# Redesigning a nanobody against competence protein ComFB

The target, ComFB from a Gemmatimonadota bacterium: MDRRIPRRALHGHHGLDLHGRPARAGAGEGEGGGARRRGVTNVTFEVVQREYAKLRPQLPRFCGCETCRGDVLVFALNRLAPNYVSTPQGEVLVELRLDSDQEKAKLDVALLEGFRKVGLAPRCGARPVQLM

The starting nanobody (numbered sequentially, not by an antibody scheme): QVQLVESGGGLVQAGGSLRLSCAASGRISDDLVFGWFRQAPGKEREFVAAIIWSLGLTYYADSVKGRFTISRDNAKNTVYLQMNSLKPEDTAVYYCAAFDMADFSESASDAAYWGQGTQVTVSS

Modelled complex:
């Protein structure tokens, strides 16, 4: 394991294991800046979250609450190929591949479609908007 | 339907500049992504640059970053490719393409509309 590389995690379970639970004790897993928890990480999810944060300010009429954010992320992730990795080296290699502009365009387009669809019918009750 | 017509190609010396235009006509919606692709003889068509029409976000192949700039003019429904510091390796037929955003998830073959292409030749 064990280098100082940036790490992020989508948590799965387990346990044993992995991420998105850096504040958890017990069954297994965490994240954050320094140490990497064991387990399986979906690098596509990590990158899509970062791209959401970059795009969101450019769409000021979008609601932006956690419900709407989650719906946009789900929409985009279900249209994108996952990239599961189990090692920090695998994570770095996938992040480099996804950092090309052509790959970034695919991620951004999937997110923008999600913003458009969620904005037309927000589950949170916000006023529908036609963003594009 | 969208029709795309490229113009502005020609012969230019290495180190020179050229500006390509892609005039779009028909039903232009805010959910289109426009791109430039190029194909040299005997080679596969390759991505050059793209712009998301509604937000103006731009994307470039590594080989052209810093030298080429894609832009748009909403009033003229036109996408431009400003090509600076041209090299002989940039010689190719340049194609404008448009993608519906919902279909832009895989490759250049997902383009809904293509122009006929314009030749760019860079002499050494």
């Amino acid at each position: 394991m064990d280098r100082r590389i940036p790490r992020r995690a989508l948590h799965g379970h387990h346990g044993l294991d992995l991420h998105g639970r850096p504040a958890r004790a017990g069954a297994g897993e965490g994240e954050g800046g320094g140490a990497r928890r064991r387990g399986v990480t979906n690098v596509t999810f990590e990158v899509v979250q970062r791209e959401y944060a970059k795009l969101r300010p450019q769409l000021p009429r979008f609601c932006g609450c956690e419900t709407c954010r989650g719906d946009v992320l789900v929409f985009a992730l279900n249209r994108l190929a996952p990239n599961y990795v189990s090692t920090p080296q695998g994570e770095v290699l996938v992040e480099l591949r996804l950092d090309s502009d052509q790959e970034k365009a695919k991620l951004d387009v999937a997110l923008l479609e999600g913003f458009r669809k969620v904005g037309l019918a927000p589950r949170c009750g916000a006023r529908p908007v036609q963003l594009m | 339907q969208v029709q795309l017509v490229e113009s502005g190609g020609g012969l230019v010396q290495a180190g020179g500049s050229l500006r390509l235009s892609c005039a779009a006509s028909g039903r232009i919606s805010d959910d289109l992504v426009f791109g430039w692709f190029r194909q040299a003889p005997g080679k596969e068509r390759e991505f050059v640059a793209a712009i998301i029409w509604s937000l103006g976000l731009t994307y470039y192949a590594d080989s052209v970053k810093g030298r080429f700039t894609i832009s748009r003019d909403n009033a003229k429904n036109t996408v431009y490719l400003q090509m600076n510091s041209l090299k002989p390796e940039d010689t190719a037929v340049y194609y404008c393409a448009a993608f519906d955003m919902a279909d832009f998830s895989e490759s250049a073959s997902d383009a809904a509309y293509w122009g006929q292409g314009t030749q760019v030749t860079v002499s050494s």

All structures and binding effects here are computed predictions, not experimental measurements.

## Round 1: L57E

When it comes to L57E, predicted binding to the target gets much worse. The binder's L57, in CDR2, only grazes the target's L55 and Q58, yet with glutamate there the complex can no longer be modelled with confidence. A charged group is costly to shield from water, so it may suit the space beside a target leucine poorly. The starting sequence remains the working design.

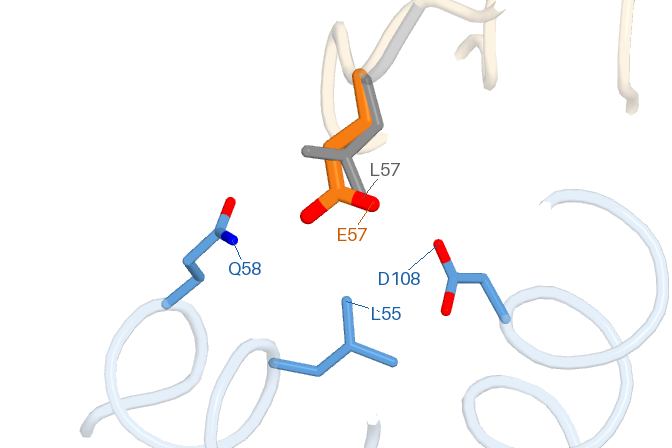
L57E overlaid on the earlier pose near target L55, Q58 and D108, with the old side chain gray, the new one orange and target residues blue. Here and below, any dashes link polar atoms that lie close in one sampled model; only those that persist from model to model count as bonds in the text.

## Round 2: F104L

F104L is likely a major setback. The binder's F104, in CDR3, rests on A105 and V109, one turn apart on a target helix. Leucine is also hydrophobic, but the variant finds no reliable placement. Small target side chains like these may need a broad, flat ring to cover them, so F104 stays.

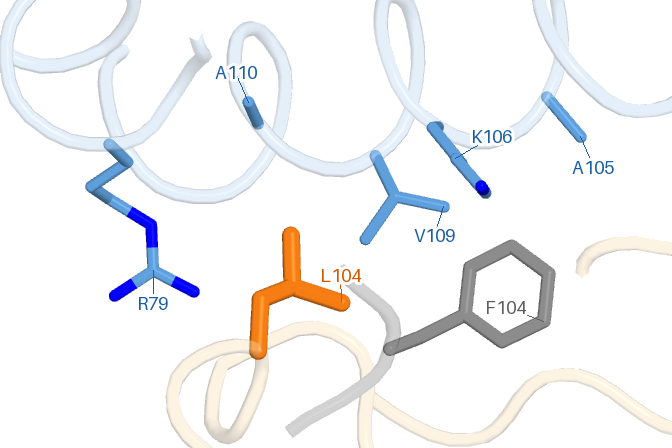
F104L overlaid on the earlier pose, with target R79, A105, K106, V109 and A110.

## Round 3: A102E

Following A102E, the binder is predicted to bind far more weakly. Its A102, in CDR3, just brushes the target's E113, and the variant has no dependable pose. Glutamate probably brings both extra bulk and a repelling charge to this acidic neighbor. The swap is dropped.

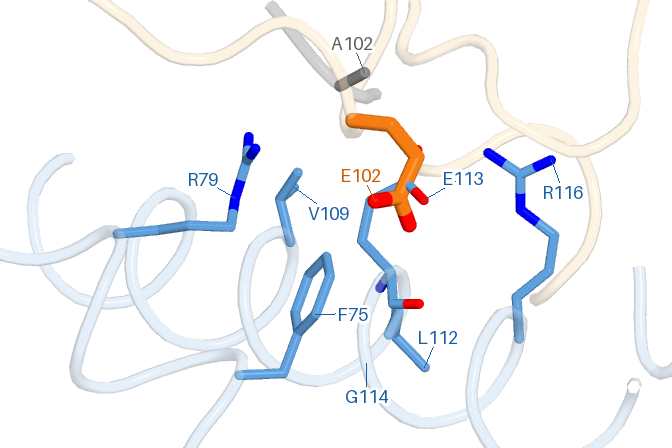
A102E overlaid on the earlier pose, among target F75, R79, V109, L112, E113, G114 and R116.

## Round 4: S54W

S54W registers as a predicted improvement on the working design. Serine at this CDR2 position hardly reaches the target's M132. Tryptophan lies against target L59, L112, L131 and M132 and donates a hydrogen bond to the backbone of L131. The binder's D31 also gains contact with target M132, and its L57 with target D108.

The likely lesson is that a small residue facing several hydrophobic side chains leaves useful surface uncovered, which a large ring can bury. S54W joins the working design.

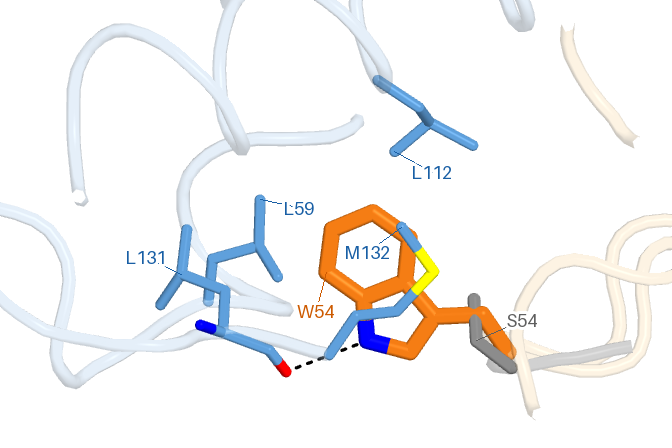
S54W with target L59, L112, L131 and M132.

## Round 5: L55W

With L55W, predicted binding gets worse. The binder's L55, in CDR2, touches the target's L59. Tryptophan reaches both L59 and L112, and the binder's F104 picks up target K106. However, the neighboring W54 loses those same two leucines, along with its hydrogen bond.

The two tryptophans appear to compete for one patch, so a swap has to be judged by what its neighbors lose as well as by what it gains. The binder keeps L55.

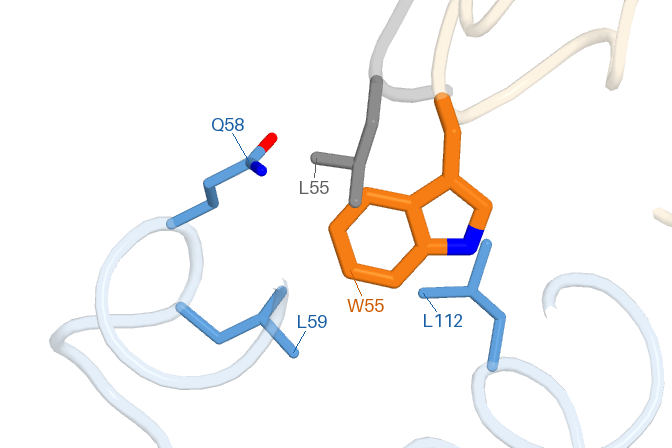
L55W with target Q58, L59 and L112.

## Round 6: Y59T

Y59T is likely a large step backward. The binder's Y59, in CDR2, lies along target D101, K104, A105 and D108 and hydrogen-bonds to D108. With threonine, no convincing complex emerges. It has a hydroxyl too, but is probably too short to span that surface or reach the aspartate. Y59 stays.

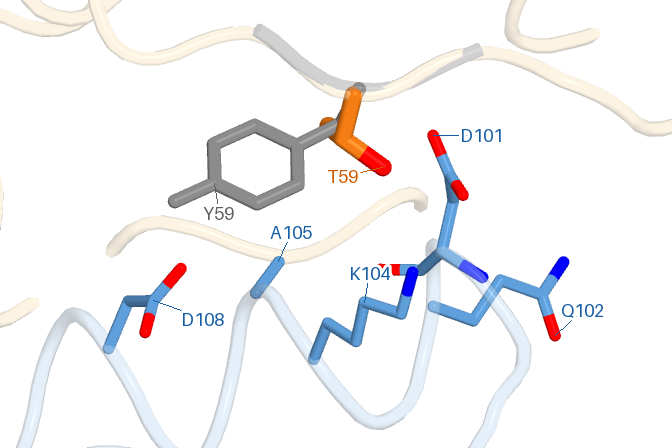
Y59T overlaid on the earlier pose, with target D101, Q102, K104, A105 and D108.

## Round 7: Y59H

Following Y59H, the binder is expected to hold the target far more weakly. Histidine offers both a ring and hydrogen-bonding atoms, yet its pose is uncertain. Its shorter reach plausibly keeps it from covering the helix while bonding to target D108, as tyrosine does. The working design is unchanged.

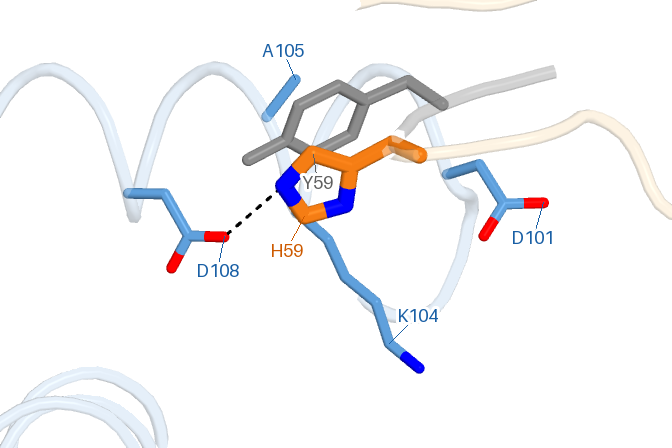
Y59H with target D101, K104, A105 and D108.

## Round 8: Y59F

Y59F comes out as a steep predicted regression from the working design. Phenylalanine keeps tyrosine's ring and lacks only the hydroxyl, and even this leaves no trustworthy pose. That is the most direct hint that the hydrogen bond to target D108 matters. Together, the three substitutions suggest a need for both the ring and a donor at its tip, and tyrosine is retained.

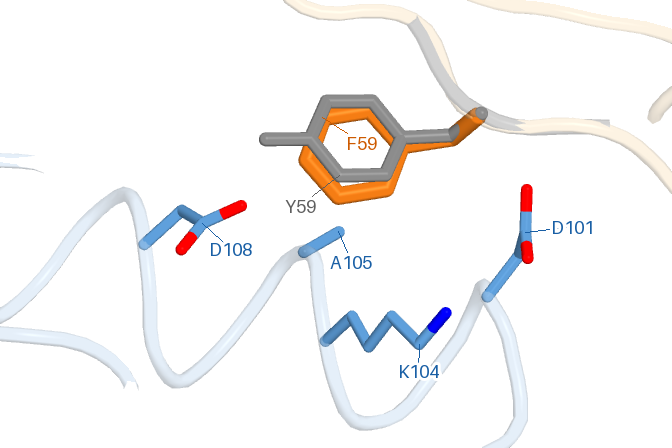
Y59F overlaid on the earlier pose, with target D101, K104, A105 and D108.

## Round 9: M101L

Now, when it comes to M101L, predicted binding gets better. The binder's M101, in CDR3, touches target V109, L112, E113 and M132, whereas leucine keeps only M132. These contacts do not explain the gain. Leucine has fewer rotatable bonds and may be cheaper to fix in place, but that is conjecture. The working design becomes S54W/M101L.

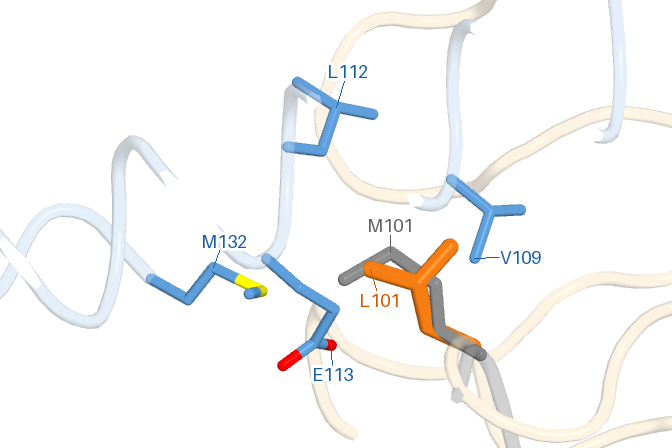
M101L with target V109, L112, E113 and M132.

## Round 10: A102S

A102S is likely a setback. The binder's alanine lightly touches target V109 and E113, while serine grazes only E113. Elsewhere, binder F47 gains target Q102 and binder L101 gains target V109, but L57 loses its contact with target D108.

This mixed picture offers no clear cause. Since glutamate also fared badly here, the position may prefer a small, nonpolar side chain. Alanine stays.

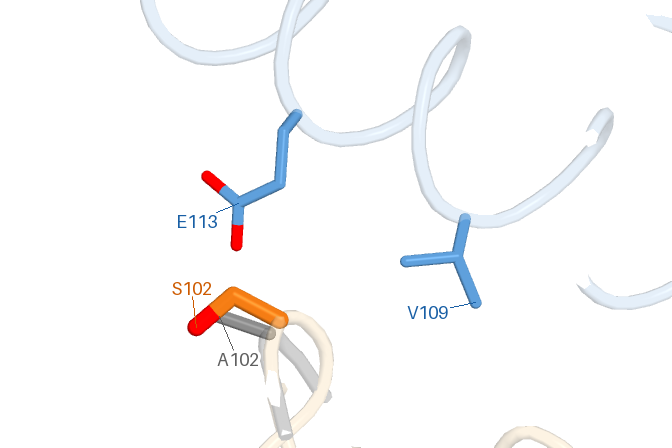
A102S with target V109 and E113.

## Round 11: L57Y

Following L57Y, modelled binding is much weaker. In the working design, the binder's L57 sits against target L55 and D108, and with tyrosine the binder cannot be placed confidently. Both a charged side chain and a bulky ring have now done poorly here, which suggests that the space suits a medium-sized aliphatic residue. Leucine is kept.

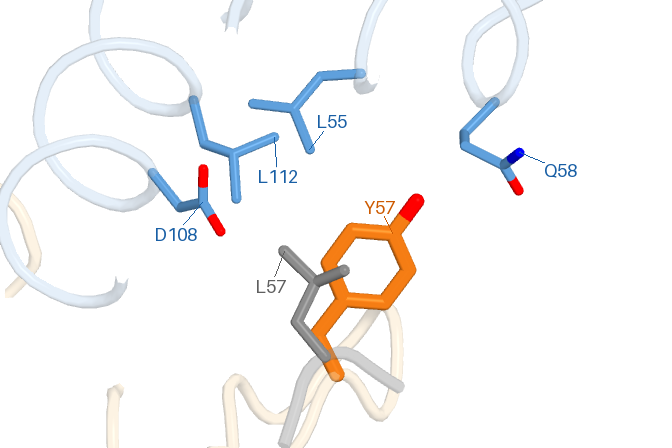
L57Y with target L55, Q58, D108 and L112.

## Round 12: D30V

D30V registers as a predicted regression from the working design. The binder's D30, in CDR1, touches the target's M132, and so does valine. A hydrophobic residue might seem the better partner for methionine, but it finds no new contacts, and the reason for the decline is not apparent. D30 remains.

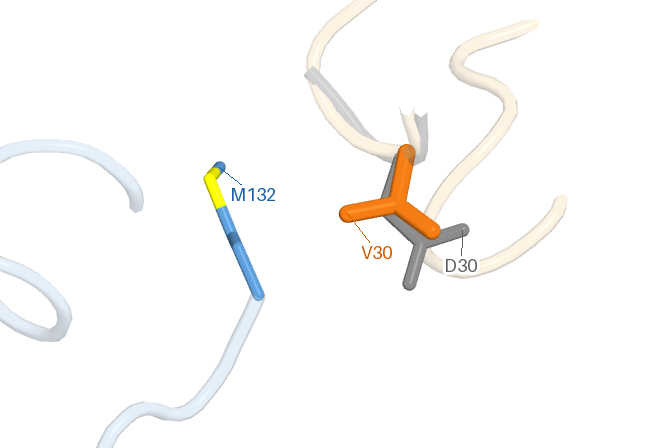
D30V with target M132.

## Round 13: W54Q

With W54Q, predicted binding gets far worse. Of tryptophan's target partners, L59, L112, L131 and M132, glutamine keeps only M132, and the backbone hydrogen bond disappears. The binder's L55 and L101 both gain target L112, but L55 loses target L59 and L57 loses target D108.

Like the original serine, glutamine seems too polar and too slender to cover this hydrophobic patch. W54 stays.

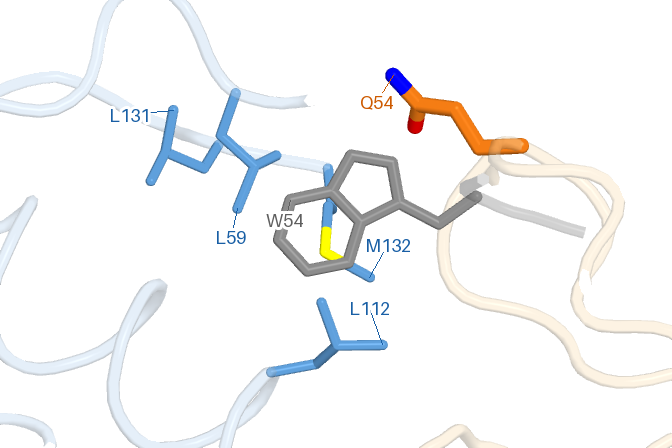
W54Q with target L59, L112, L131 and M132.

## Round 14: Y59F

Y59F, this time in a design carrying L101, is again likely a major setback. Tyrosine still lies along the target helix and bonds to D108, and phenylalanine again yields no reliable complex. The gain in CDR3 does not appear to make the hydroxyl dispensable, so the swap is discarded.

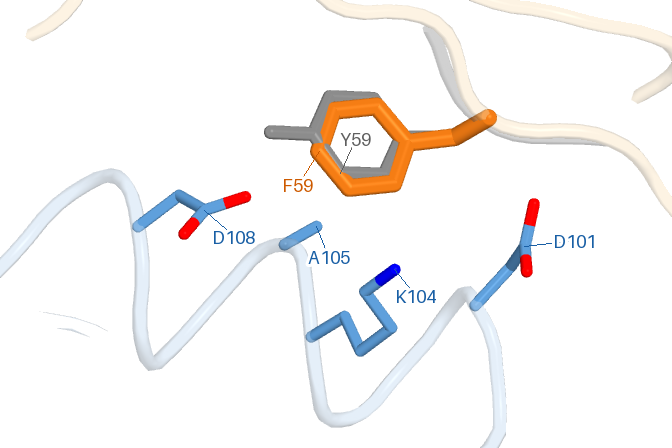
Y59F overlaid on the earlier pose, beside target D101, K104, A105 and D108.

## Round 15: F104R

Following F104R, the binder is predicted to bind much more weakly. Arginine puts a long, charged side chain where phenylalanine covers target A105 and V109, and the pose becomes uncertain. Given the leucine result, this nonpolar spot seems to call for an aromatic shape as well as hydrophobicity. F104 is retained.

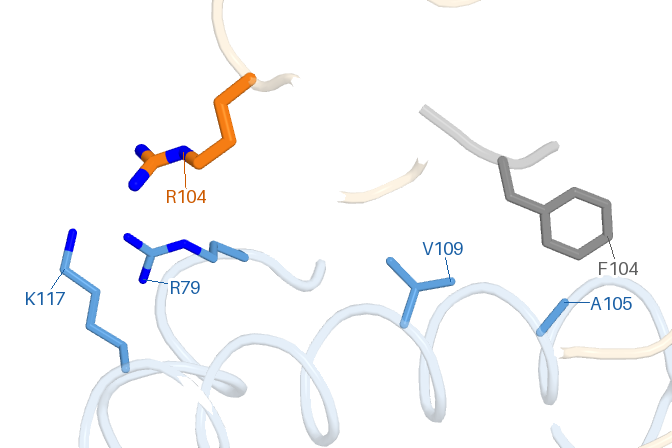
F104R overlaid on the earlier pose, with target R79, A105, V109 and K117.

## Round 16: E106F

E106F comes out as a predicted improvement on the working design. The binder's E106, in CDR3, touches only the target's Q102, while phenylalanine lies against both Q102 and D101. Polar residues have carbon atoms that a ring can rest on, and the swap also removes a negative charge near an aspartate. Either effect could contribute, and this round does not separate them. E106F is carried forward.

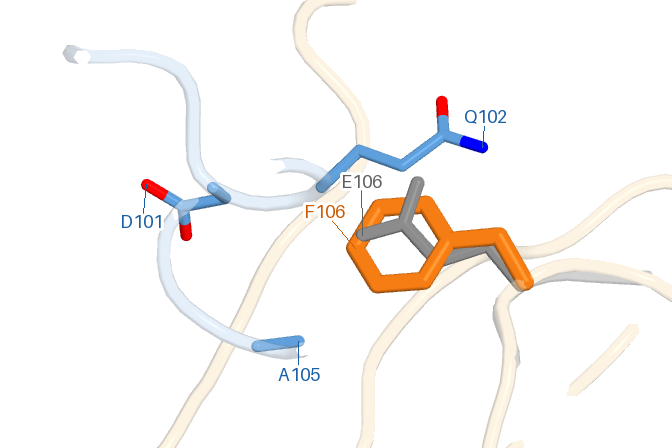
E106F with target D101, Q102 and A105.

## Round 17: W54F

When it comes to W54F, predicted binding stays about where it was. Phenylalanine holds on to target L59, L131 and M132 but gives up L112 and the hydrogen bond. Meanwhile, binder D31 forms a salt bridge with target R116, and binder K65 gains packing against target D101.

Set beside serine and glutamine, this suggests that a large hydrophobic ring matters more than the hydrogen bond, although the gains elsewhere may mask a loss. With no clear advantage to the swap, W54 stays.

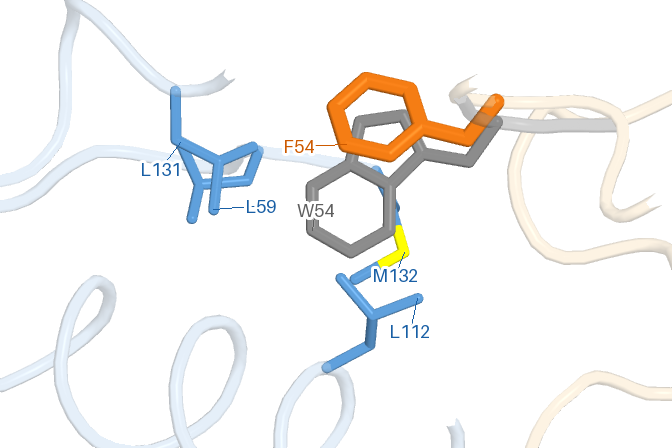
W54F with target L59, L112, L131 and M132.

## The final design

The best design is S54W/M101L/E106F. It is predicted to bind far better than the starting nanobody, and its interface is modelled with confidence.

Final sequence: QVQLVESGGGLVQAGGSLRLSCAASGRISDDLVFGWFRQAPGKEREFVAAIIWWLGLTYYADSVKGRFTISRDNAKNTVYLQMNSLKPEDTAVYYCAAFDLADFSFSASDAAYWGQGTQVTVSS

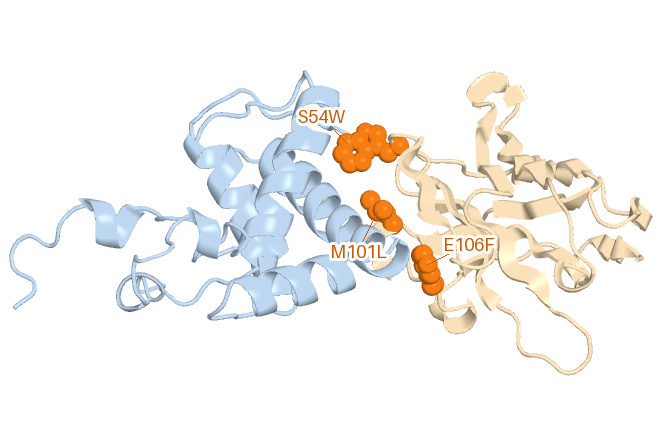
The final complex, with the target pale blue, the binder pale orange and the side chains that differ from the start as orange spheres.

## What this target wants from a binder

The predictions favor a binder that covers the target's helical face from D101 to E113, together with the hydrophobic patch of L59, L112, L131 and M132. That patch is best served by one large aromatic at binder position 54, either tryptophan or phenylalanine, with leucines at 55 and 57. The binder's I52 adds contact with target L112, and its D30 and L101 with target M132.

Along the helix, the predictions favor tyrosine at binder position 59 to hydrogen-bond with target D108, phenylalanine at 104 over target A105 and V109, alanine at 102 beside target E113, and phenylalanine at 106 against target D101 and Q102. The target's D101 also makes a salt bridge with the binder's framework K65 and a hydrogen bond with the backbone of its Y60, though neither position was varied.

In the binder, the predictions argue against replacing Y59 or F104 even with similar residues, placing polar side chains at 54 or 102, adding charge or bulk at 57, and crowding W54 with a second tryptophan. Hydrophobicity alone is no guide, as D30V shows: the favored side chains appear to fit their own patch without displacing their neighbors.